Target, a bacterial ribbon-helix-helix protein CopG domain-containing protein: MPRANETQKAERLNRARDLLLHVDQLSDAVGQLARDCSISARQAYRYLEQAQRLKEPVPPSEAKLAFTVKLPLSLVRRVRTYAAAKGLSISEVVSRALLALLPRGRGRG

Starting design, a 77-residue minibinder: SSESLAELRDRLELLEIAQGLLRAFLANAREYRAESEDGEEKRMFERIERMLKAALRQAATAIRETEEEIRAAENNS

Structure prediction before any mutation:
């Protein structure tokens, strides 16, 4: 089995991020994170300090969930029809559809 | 850049496909969350549900805007 240390670190950073959004006082966040993760207050403080610098959540590097998604037949048919008309794979149609949700005129600032 | 009527209709089809996918993903996430016995897994699905709901709001807006662009383009033809 792969080691869980990097997965634990990512989870702890994301919990620290969530605590920063919901707790008014940093000292309360340190205490809560230390209890939740069974780590020292010093280590909890380091995770919270790192979390303050994150722009985005840290994905778990080695943690994966396997689940099955069921799609309505009418949706599957629409995707296949679009794919055939454009000469695309199913995966490319799904990617294009989801990317179409991104805002068009938003700047990068 | 302006899009042609054909391009706008193509965009609308892609947006409707995306909306259908998001609805299916949201239903699936709710089902897995309800059946899960692991608290961390439940919190993960709660986050996924929040992201999917936000994406659905965005899809609805994009669909309305695209429909308006199509209507405007049809009125100018």
């Amino acid at each position: 089995m792969p080691r869980a240390n990097e997965t634990q670190k990512a989870e702890r950073l994301n919990r620290a991020r969530d605590l920063l959004l919901h707790v008014d006082q940093l000292s309360d966040a340190v205490g809560q994170l230390a209890r939740d993760c069974s780590i020292s207050a010093r280590q909890a403080y380091r995770y919270l300090e790192q979390a303050q610098r994150l722009k985005e959540p840290v994905p778990p590097s080695e943690a994966k969930l396997a689940f099955t998604v069921k799609l309505p037949l009418s949706l599957v048919r629409r995707v296949r029809t679009y794919a055939a008309a454009k000469g695309l794979s199913i995966s490319e149609v799904v990617s294009r559809a989801l990317l179409a949700l991104l805002p068009r005129g938003r700047g990068r600032g | 850049s302006s899009e042609s009527l054909a391009e706008l209709r193509d965009r609308l089809e892609l947006l409707e496909i995306a909306q259908g996918l998001l609805r299916a993903f949201l239903a699936n996430a709710r089902e897995y969350r309800a059946e899960s016995e692991d608290g961390e897994e439940k919190r993960m699905f709660e986050r996924i549900e929040r992201m999917l709901k936000a994406a659905l709001r965005q899809a609805a807006t994009a669909i309305r805007e695209t429909e308006e662009e199509i209507r405007a383009a049809e009125n100018n033809s």

The site combined a helical surface of the target, from Leu75 to Leu101, with a loop from Leu65 to Pro72. Binder helix 1 laid Leu14, Leu15, Ile17, Ala18 and Leu21 on the helical surface, and its acidic residues paired with target Arg78 and Lys86. The far end of that helix and the start of helix 2 met the loop around target Leu65, Phe67 and Val69. At the opposite edge, target Arg104 formed salt bridges with binder Glu3 and Glu69.

Every structure and binding effect described here is a computational prediction, not a measurement.

## Variant 1

The variant with Gly20→Glu and Phe25→Ser was compared with the starting design, and its predicted binding was worse. Both positions lay on helix 1. Glu20 rested against target Leu75, which glycine had only grazed, but Ser25 gave up the ring's packing on target Val69. Binder Ile17 also lost target Val79. Stripping hydrophobic cover from the loop may have outweighed the new contact.

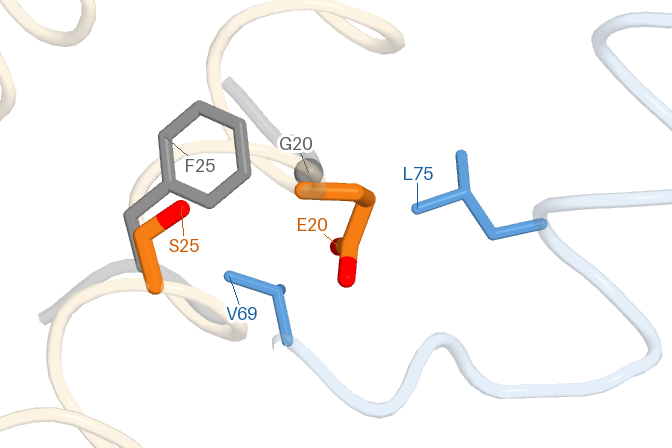
Phe25→Ser and Gly20→Glu beside target Val69 and Leu75, with old side chains in gray, new ones in orange and target residues in blue. Here and below, any dashes link polar atoms that lie close in one sampled model; the text goes by what most predictions agree on, which may be fewer bonds.

## Variant 2

Carrying Arg11→Met, Phe25→Val, Tyr32→Phe and Gln58→Met, the binder was expected to attach less firmly. The old side chains at 11, 32 and 58 had hydrogen-bonded to the target backbone at Ala100, Thr68 and Leu101, respectively, which their nonpolar replacements could not do. Both salt bridges to target Arg104 also disappeared. New packing, including Val25 against target Phe67, apparently did not compensate.

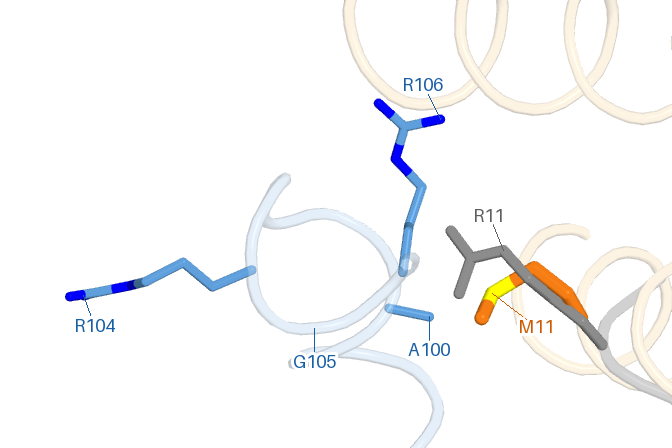
Arg11→Met with target Ala100, Arg104, Gly105 and Arg106.

## Variant 3

Set against the current lead, still the starting design, the variant with Ala18→Val and Arg47→His was far inferior in modelled binding. Position 47 on helix 2 had no lasting target contact with either side chain. Ala18 sat against target Ala97 and Leu101, and valine added Leu98. The contacts did not explain the drop, though a branched side chain may fit poorly where helices approach closely.

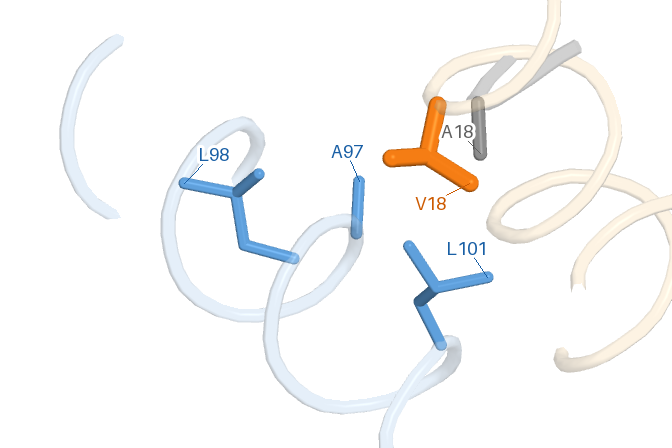
Ala18→Val with target Ala97, Leu98 and Leu101.

## Variant 4

With Gly20→Trp and Glu40→Asp, interaction with the target was predicted to be disfavoured. Position 40 on helix 2 stayed out of the interface. Trp20 spread over target Ser74, Leu75 and Arg78, where glycine had offered almost nothing, but binder Ile17 lost target Val79. The same loss had accompanied Glu20, suggesting that a larger residue here disturbed neighbouring packing.

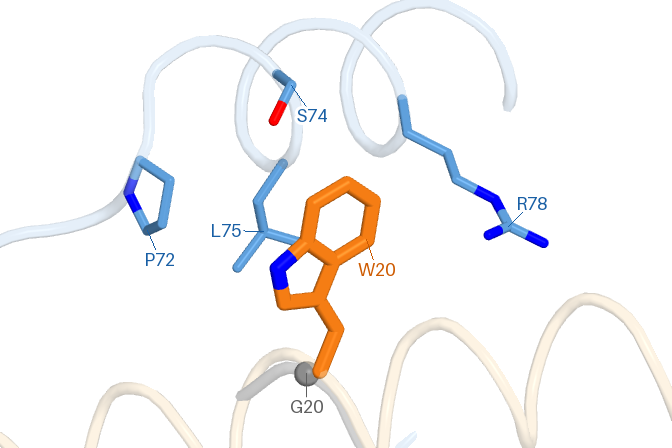
Gly20→Trp with target Pro72, Ser74, Leu75 and Arg78.

## Variant 5

In the predictions, the binder bearing Glu3→Met and Asp38→Ser performed like the current lead, and neither mutation was kept. Both lay in binder loops, with position 38 making no sustained target contact. Met3 replaced a salt bridge to target Arg104 with packing against the same residue. Arginine offers a hydrocarbon stem as well as a charge, so the exchange may have been roughly even.

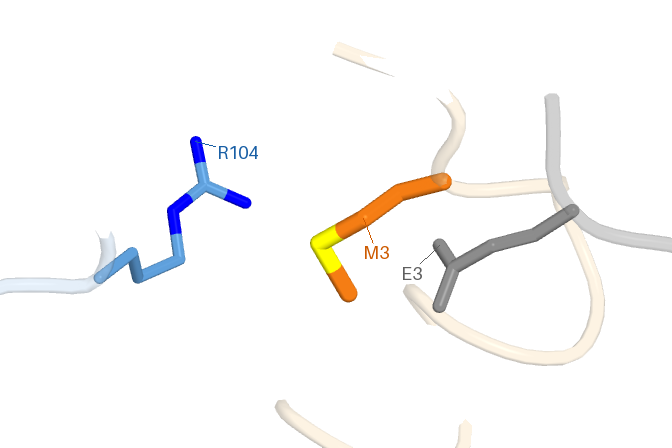
Glu3→Met with target Arg104.

## Variant 6

The variant with Arg11→Lys, Glu16→Trp, Leu22→Ala and Glu40→Val was judged far worse than the current lead in computed binding. Lys11 kept the charge but lost arginine's contacts with target Ala100 and Arg104. Trp16 still lay against target Arg78, without the salt bridge. Contacts at 22 and 40 changed little, but both bridges to target Arg104 vanished. The accumulated polar losses were a plausible cause.

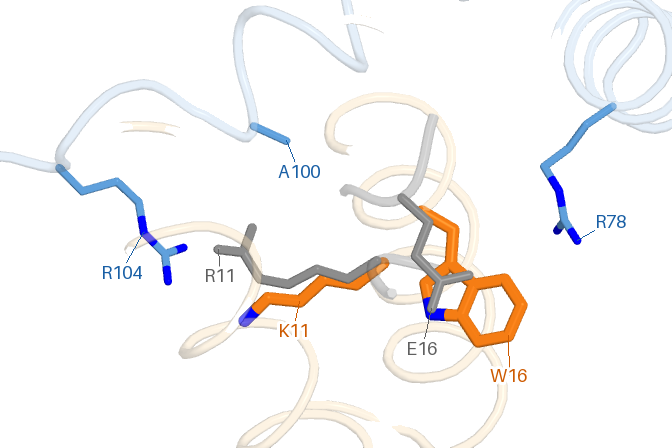
Arg11→Lys and Glu16→Trp with target Arg78, Ala100 and Arg104.

## Variant 7

Carrying Glu13→Asp, Leu14→Ala, Leu21→Val and Asn28→Gln, the binder was predicted to hold the target less firmly. Along helix 1, Asp13 kept the bridge to target Arg78 but left Tyr82. Ala14 no longer reached target Arg96 or Ala97, and Val21 lost target Leu71 and Leu75. The pose shifted, and Gln28 added target Thr68. Shortening two central leucines probably cost more than the loop contacts returned.

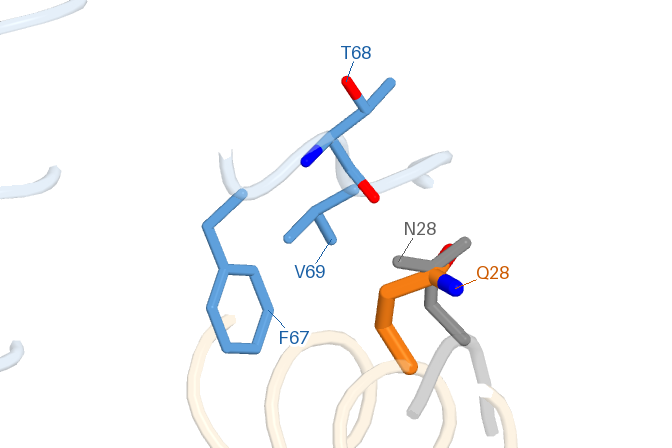
Asn28→Gln with target Phe67, Thr68 and Val69.

## Variant 8

The variant with Leu22→Gly and Glu40→Val was set against the current lead, and its modelled binding was inferior. Position 22 only brushed target Leu101 before and after, and position 40 remained unengaged. Farther away, binder Glu3 lost its salt bridge and Arg11 its hydrogen bond to the target backbone. Glycine may have loosened helix 1, since it favours helices much less than leucine does.

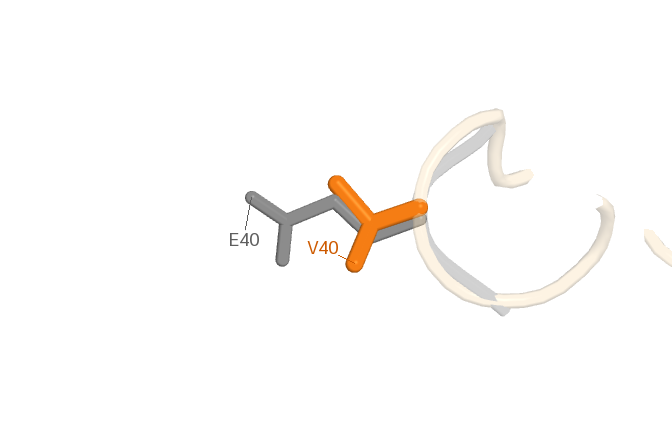
Glu40→Val, with the old binder laid onto the new pose and no target residue near enough to draw.

## Variant 9

With Ile17→Tyr, Glu41→Asp, Arg47→Gly and Gln58→Ile, interaction was predicted to be strongly disfavoured. The binder could not be placed reliably, so the new contacts were unknown. Ile17 had nestled among target Arg78, Val79, Tyr82 and Ala97, where a larger, polar-tipped ring might not fit. The other three mutations, including a glycine within helix 2, could also have contributed.

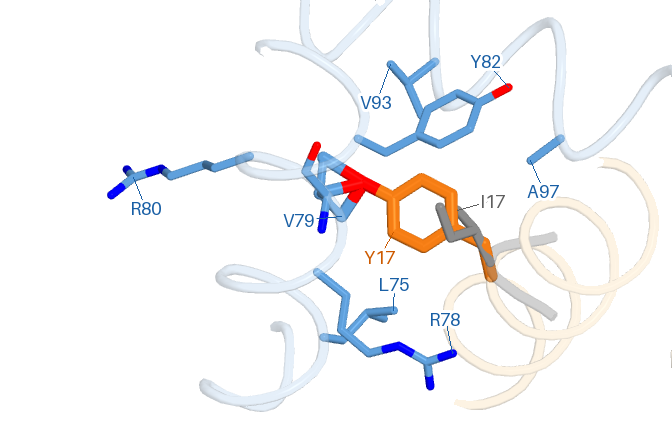
Ile17→Tyr with target residues including Arg78, Val79, Tyr82 and Ala97.

## Variant 10

The binder bearing Tyr32→Gln and Gln58→Ile outperformed the current lead in predicted binding. On helix 1, Gln32 gave up tyrosine's packing on target Phe67 and its hydrogen bond to the Thr68 backbone. On helix 2, Ile58 lost the hydrogen bond to target Leu101 and only skimmed that residue. These contacts did not account for the gain. Both mutations were carried forward in the new lead.

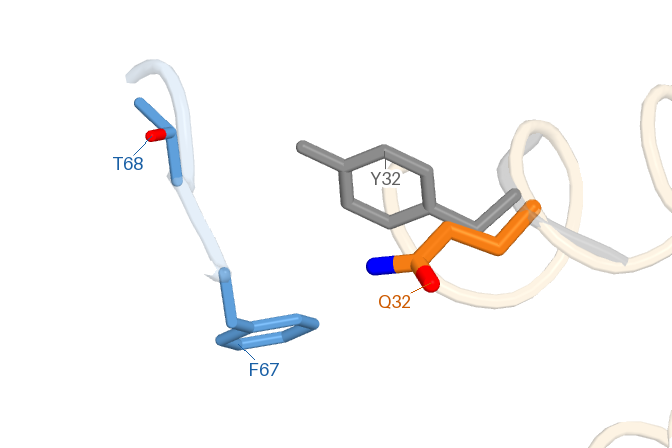
Tyr32→Gln with target Phe67 and Thr68.

## Variant 11

The variant with Asp10→Leu and Leu15→Ala was compared with the new lead, and its computed binding was far worse. No dependable arrangement of the complex emerged. On helix 1, Asp10 had hydrogen-bonded to target Tyr82 and paired with Lys86, while Leu15 had covered target Ala100 and Leu101. Leucine cannot supply those polar interactions and alanine has little reach, so either mutation could have mattered.

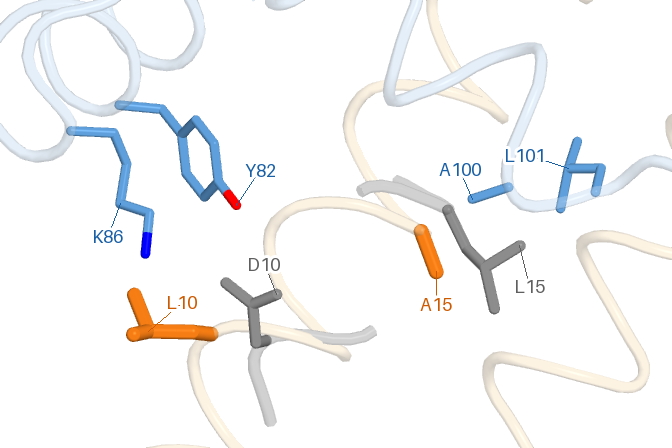
Asp10→Leu and Leu15→Ala with target Tyr82, Lys86, Ala100 and Leu101.

## Variant 12

Carrying Asp10→Thr and Gln32→Asn, the binder was expected to attach far less firmly. Position 32 had no persistent target contact in either form. Uncharged Thr10 retained only a faint touch on target Tyr82 and Lys86, and binder Glu13 lost its bridge to target Arg78. Together with variant 11, this suggested that position 10 needed a carboxylate.

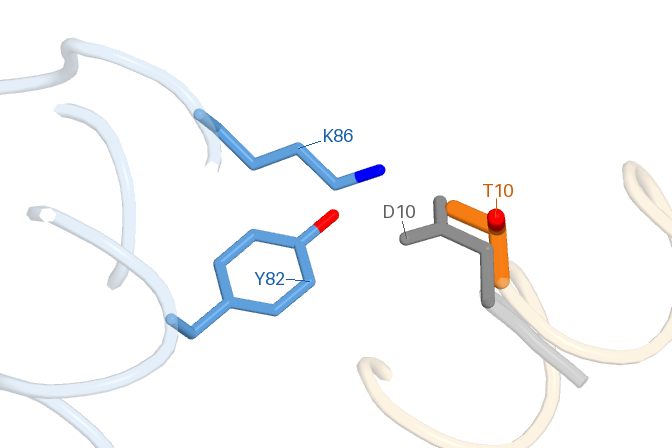
Asp10→Thr with target Tyr82 and Lys86.

## Variant 13

Against the current lead, the variant with Ala18→Met and Asn28→Met was far inferior in predicted binding. Met18 touched target Ala97, Leu98 and Leu101, just as alanine did in this lead, and Met28 added target Phe67 to Val69. However, binder Glu16 and Ile17 lost packing on target Arg78 and Ala97, respectively. Bulk at 18 may have wedged the helices apart, consistent with the earlier valine result.

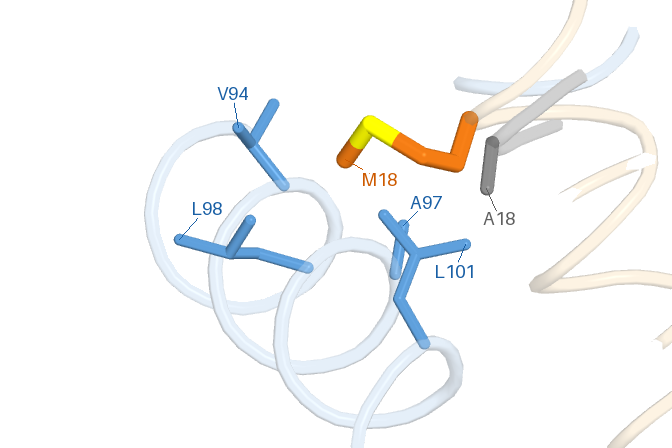
Ala18→Met with target Val94, Ala97, Leu98 and Leu101.

## Variant 14

With Glu13→Gln, Phe25→His, Asn28→Ser and Glu69→Leu, the modelled interaction was disfavoured. Gln13 stayed on target Tyr82 but lacked the charge to pair with Arg78. Binder Leu69 lost glutamate's marginal contact with target Arg104. His25 and Ser28 both kept target Val69, and histidine also reached Phe67. The missing salt bridge and a more polar ring against the hydrophobic loop were both possible causes.

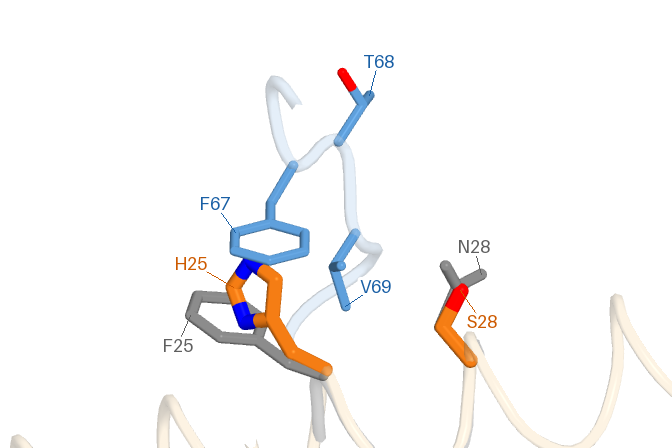
Asn28→Ser and Phe25→His with target Phe67, Thr68 and Val69, the old binder laid onto the new pose.

## Variant 15

The binder bearing Ala24→Ser and Asn28→Ala was predicted to outperform the current lead. Ser24 extended alanine's light contacts with the target's Val69–Leu71 stretch to Pro72 and Leu75. Ala28 settled against target Phe67 as well as Val69, and binder Phe45 gained packing on target Leu65. A small, helix-favouring residue at 28 may have let the loop lie closer, although neither mutation was tested alone. Both were kept.

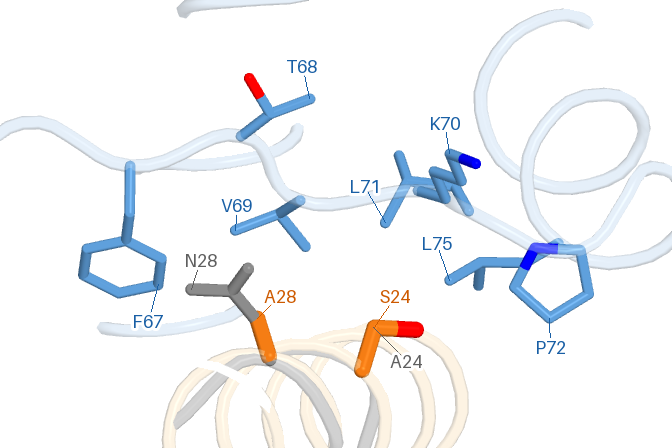
Asn28→Ala and Ala24→Ser with target Phe67 through Pro72 and Leu75, the old binder laid onto the new pose.

## Variant 16

The variant with Glu3→Met and Glu41→Ile was judged about equivalent to the current lead in computed binding. Met3 again traded the salt bridge with target Arg104 for packing. On helix 2, Ile41 just reached target Leu65, where glutamate had made no regular contact. These peripheral changes seemed to count for little, and the lead was unchanged.

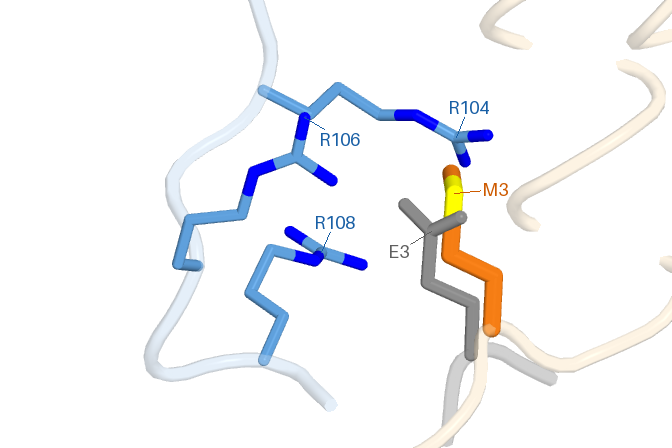
Glu3→Met with target Arg104, Arg106 and Arg108.

## Variant 17

Carrying Glu3→Met, Glu41→Ile, Ile48→Met and Leu52→Phe, the binder was expected to attach more firmly. Met3 lay against target Arg104, and Ile41 made no stable contact. On helix 2, Ile48 had only grazed target Leu65 and Leu52 had been unengaged, whereas Met48 and Phe52 both pressed on target Phe67. Binder Ala29 joined them, and Gln32 hydrogen-bonded to the backbone of target Thr68.

Since the first two mutations had been neutral together in variant 16, the gain probably came from one or both of Met48 and Phe52, whose flexible and aromatic side chains suited a phenyl ring. All four were carried forward.

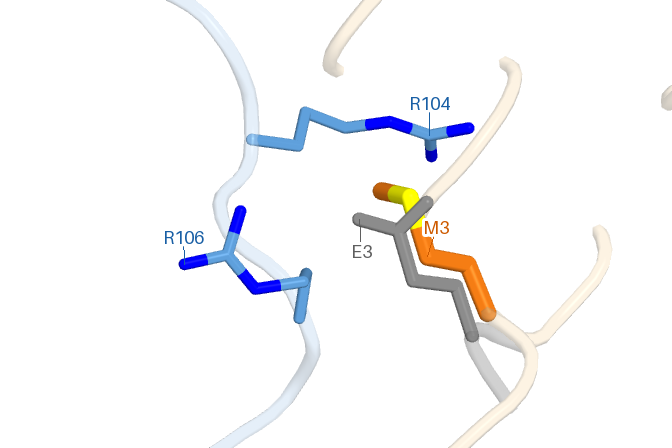
Glu3→Met with target Arg104 and Arg106.

## Variant 18

The variant with Asp10→Glu, Leu14→Phe, Leu21→Phe and Gln32→Met was set against the current lead, and its predicted binding was inferior. Glu10 preserved the polar links to target Tyr82 and Lys86. Phe14 added target Ala100, and Phe21 added target Val79 and Val93. However, binder positions 11 and 32 lost their hydrogen bonds to the target backbone, and Met3 left target Arg104. The larger rings may have gained contact at the expense of fit elsewhere.

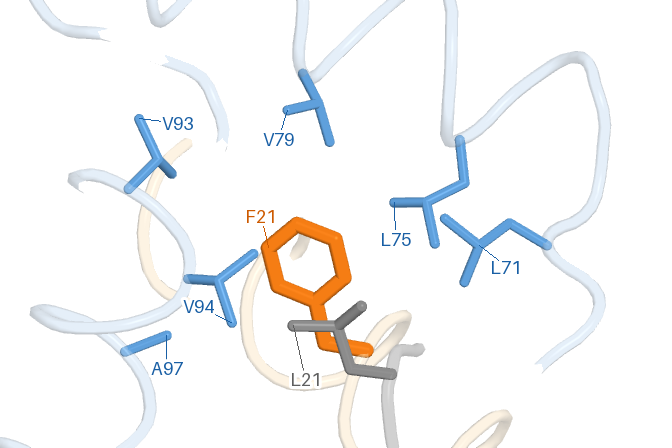
Leu21→Phe with target Leu71, Leu75, Val79, Val93, Val94 and Ala97.

## The final design

The best design overall was variant 17: SSMSLAELRDRLELLEIAQGLLRSFLAAAREQRAESEDGEIKRMFERMERMFKAALRIAATAIRETEEEIRAAENNS

It carried Glu3→Met, Ala24→Ser, Asn28→Ala, Tyr32→Gln, Glu41→Ile, Ile48→Met, Leu52→Phe and Gln58→Ile. Its predicted binding was far better than that of the starting design, and its interface was modelled with confidence.

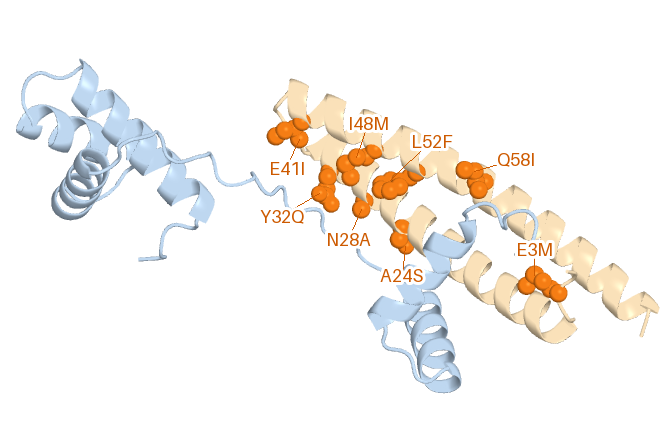
The final complex, with the target in pale blue, the binder in pale orange and side chains that differ from the start as orange spheres.

## What this target wants

The predictions favoured an aliphatic core on binder helix 1: Leu14, Leu15, Ile17 and Leu21, with a small Ala18 facing target Ala97 and Leu101. Beside it they favoured acids, at position 10 for target Tyr82 and Lys86 and at 13 and 16 for target Arg78. Binder Arg11 supplied a hydrogen bond to the backbone of target Ala100, and Ile58 ended up against target Leu101.

At the target's loop, the preferred binder kept Phe25 on target Val69, had small residues at 24 and 28, and surrounded target Phe67 with Ala28, Ala29, Gln32, Phe45, Met48 and Phe52.

Because mutations came in groups, the cautions are inferences. The predictions argued against enlarging binder positions 17, 18 or 20, resizing the leucines at 14 and 21, removing the acids at 10, 13 or 16, and introducing glycine into either helix. Added contact was favoured around target Phe67 when the helical core and its salt bridges stayed intact.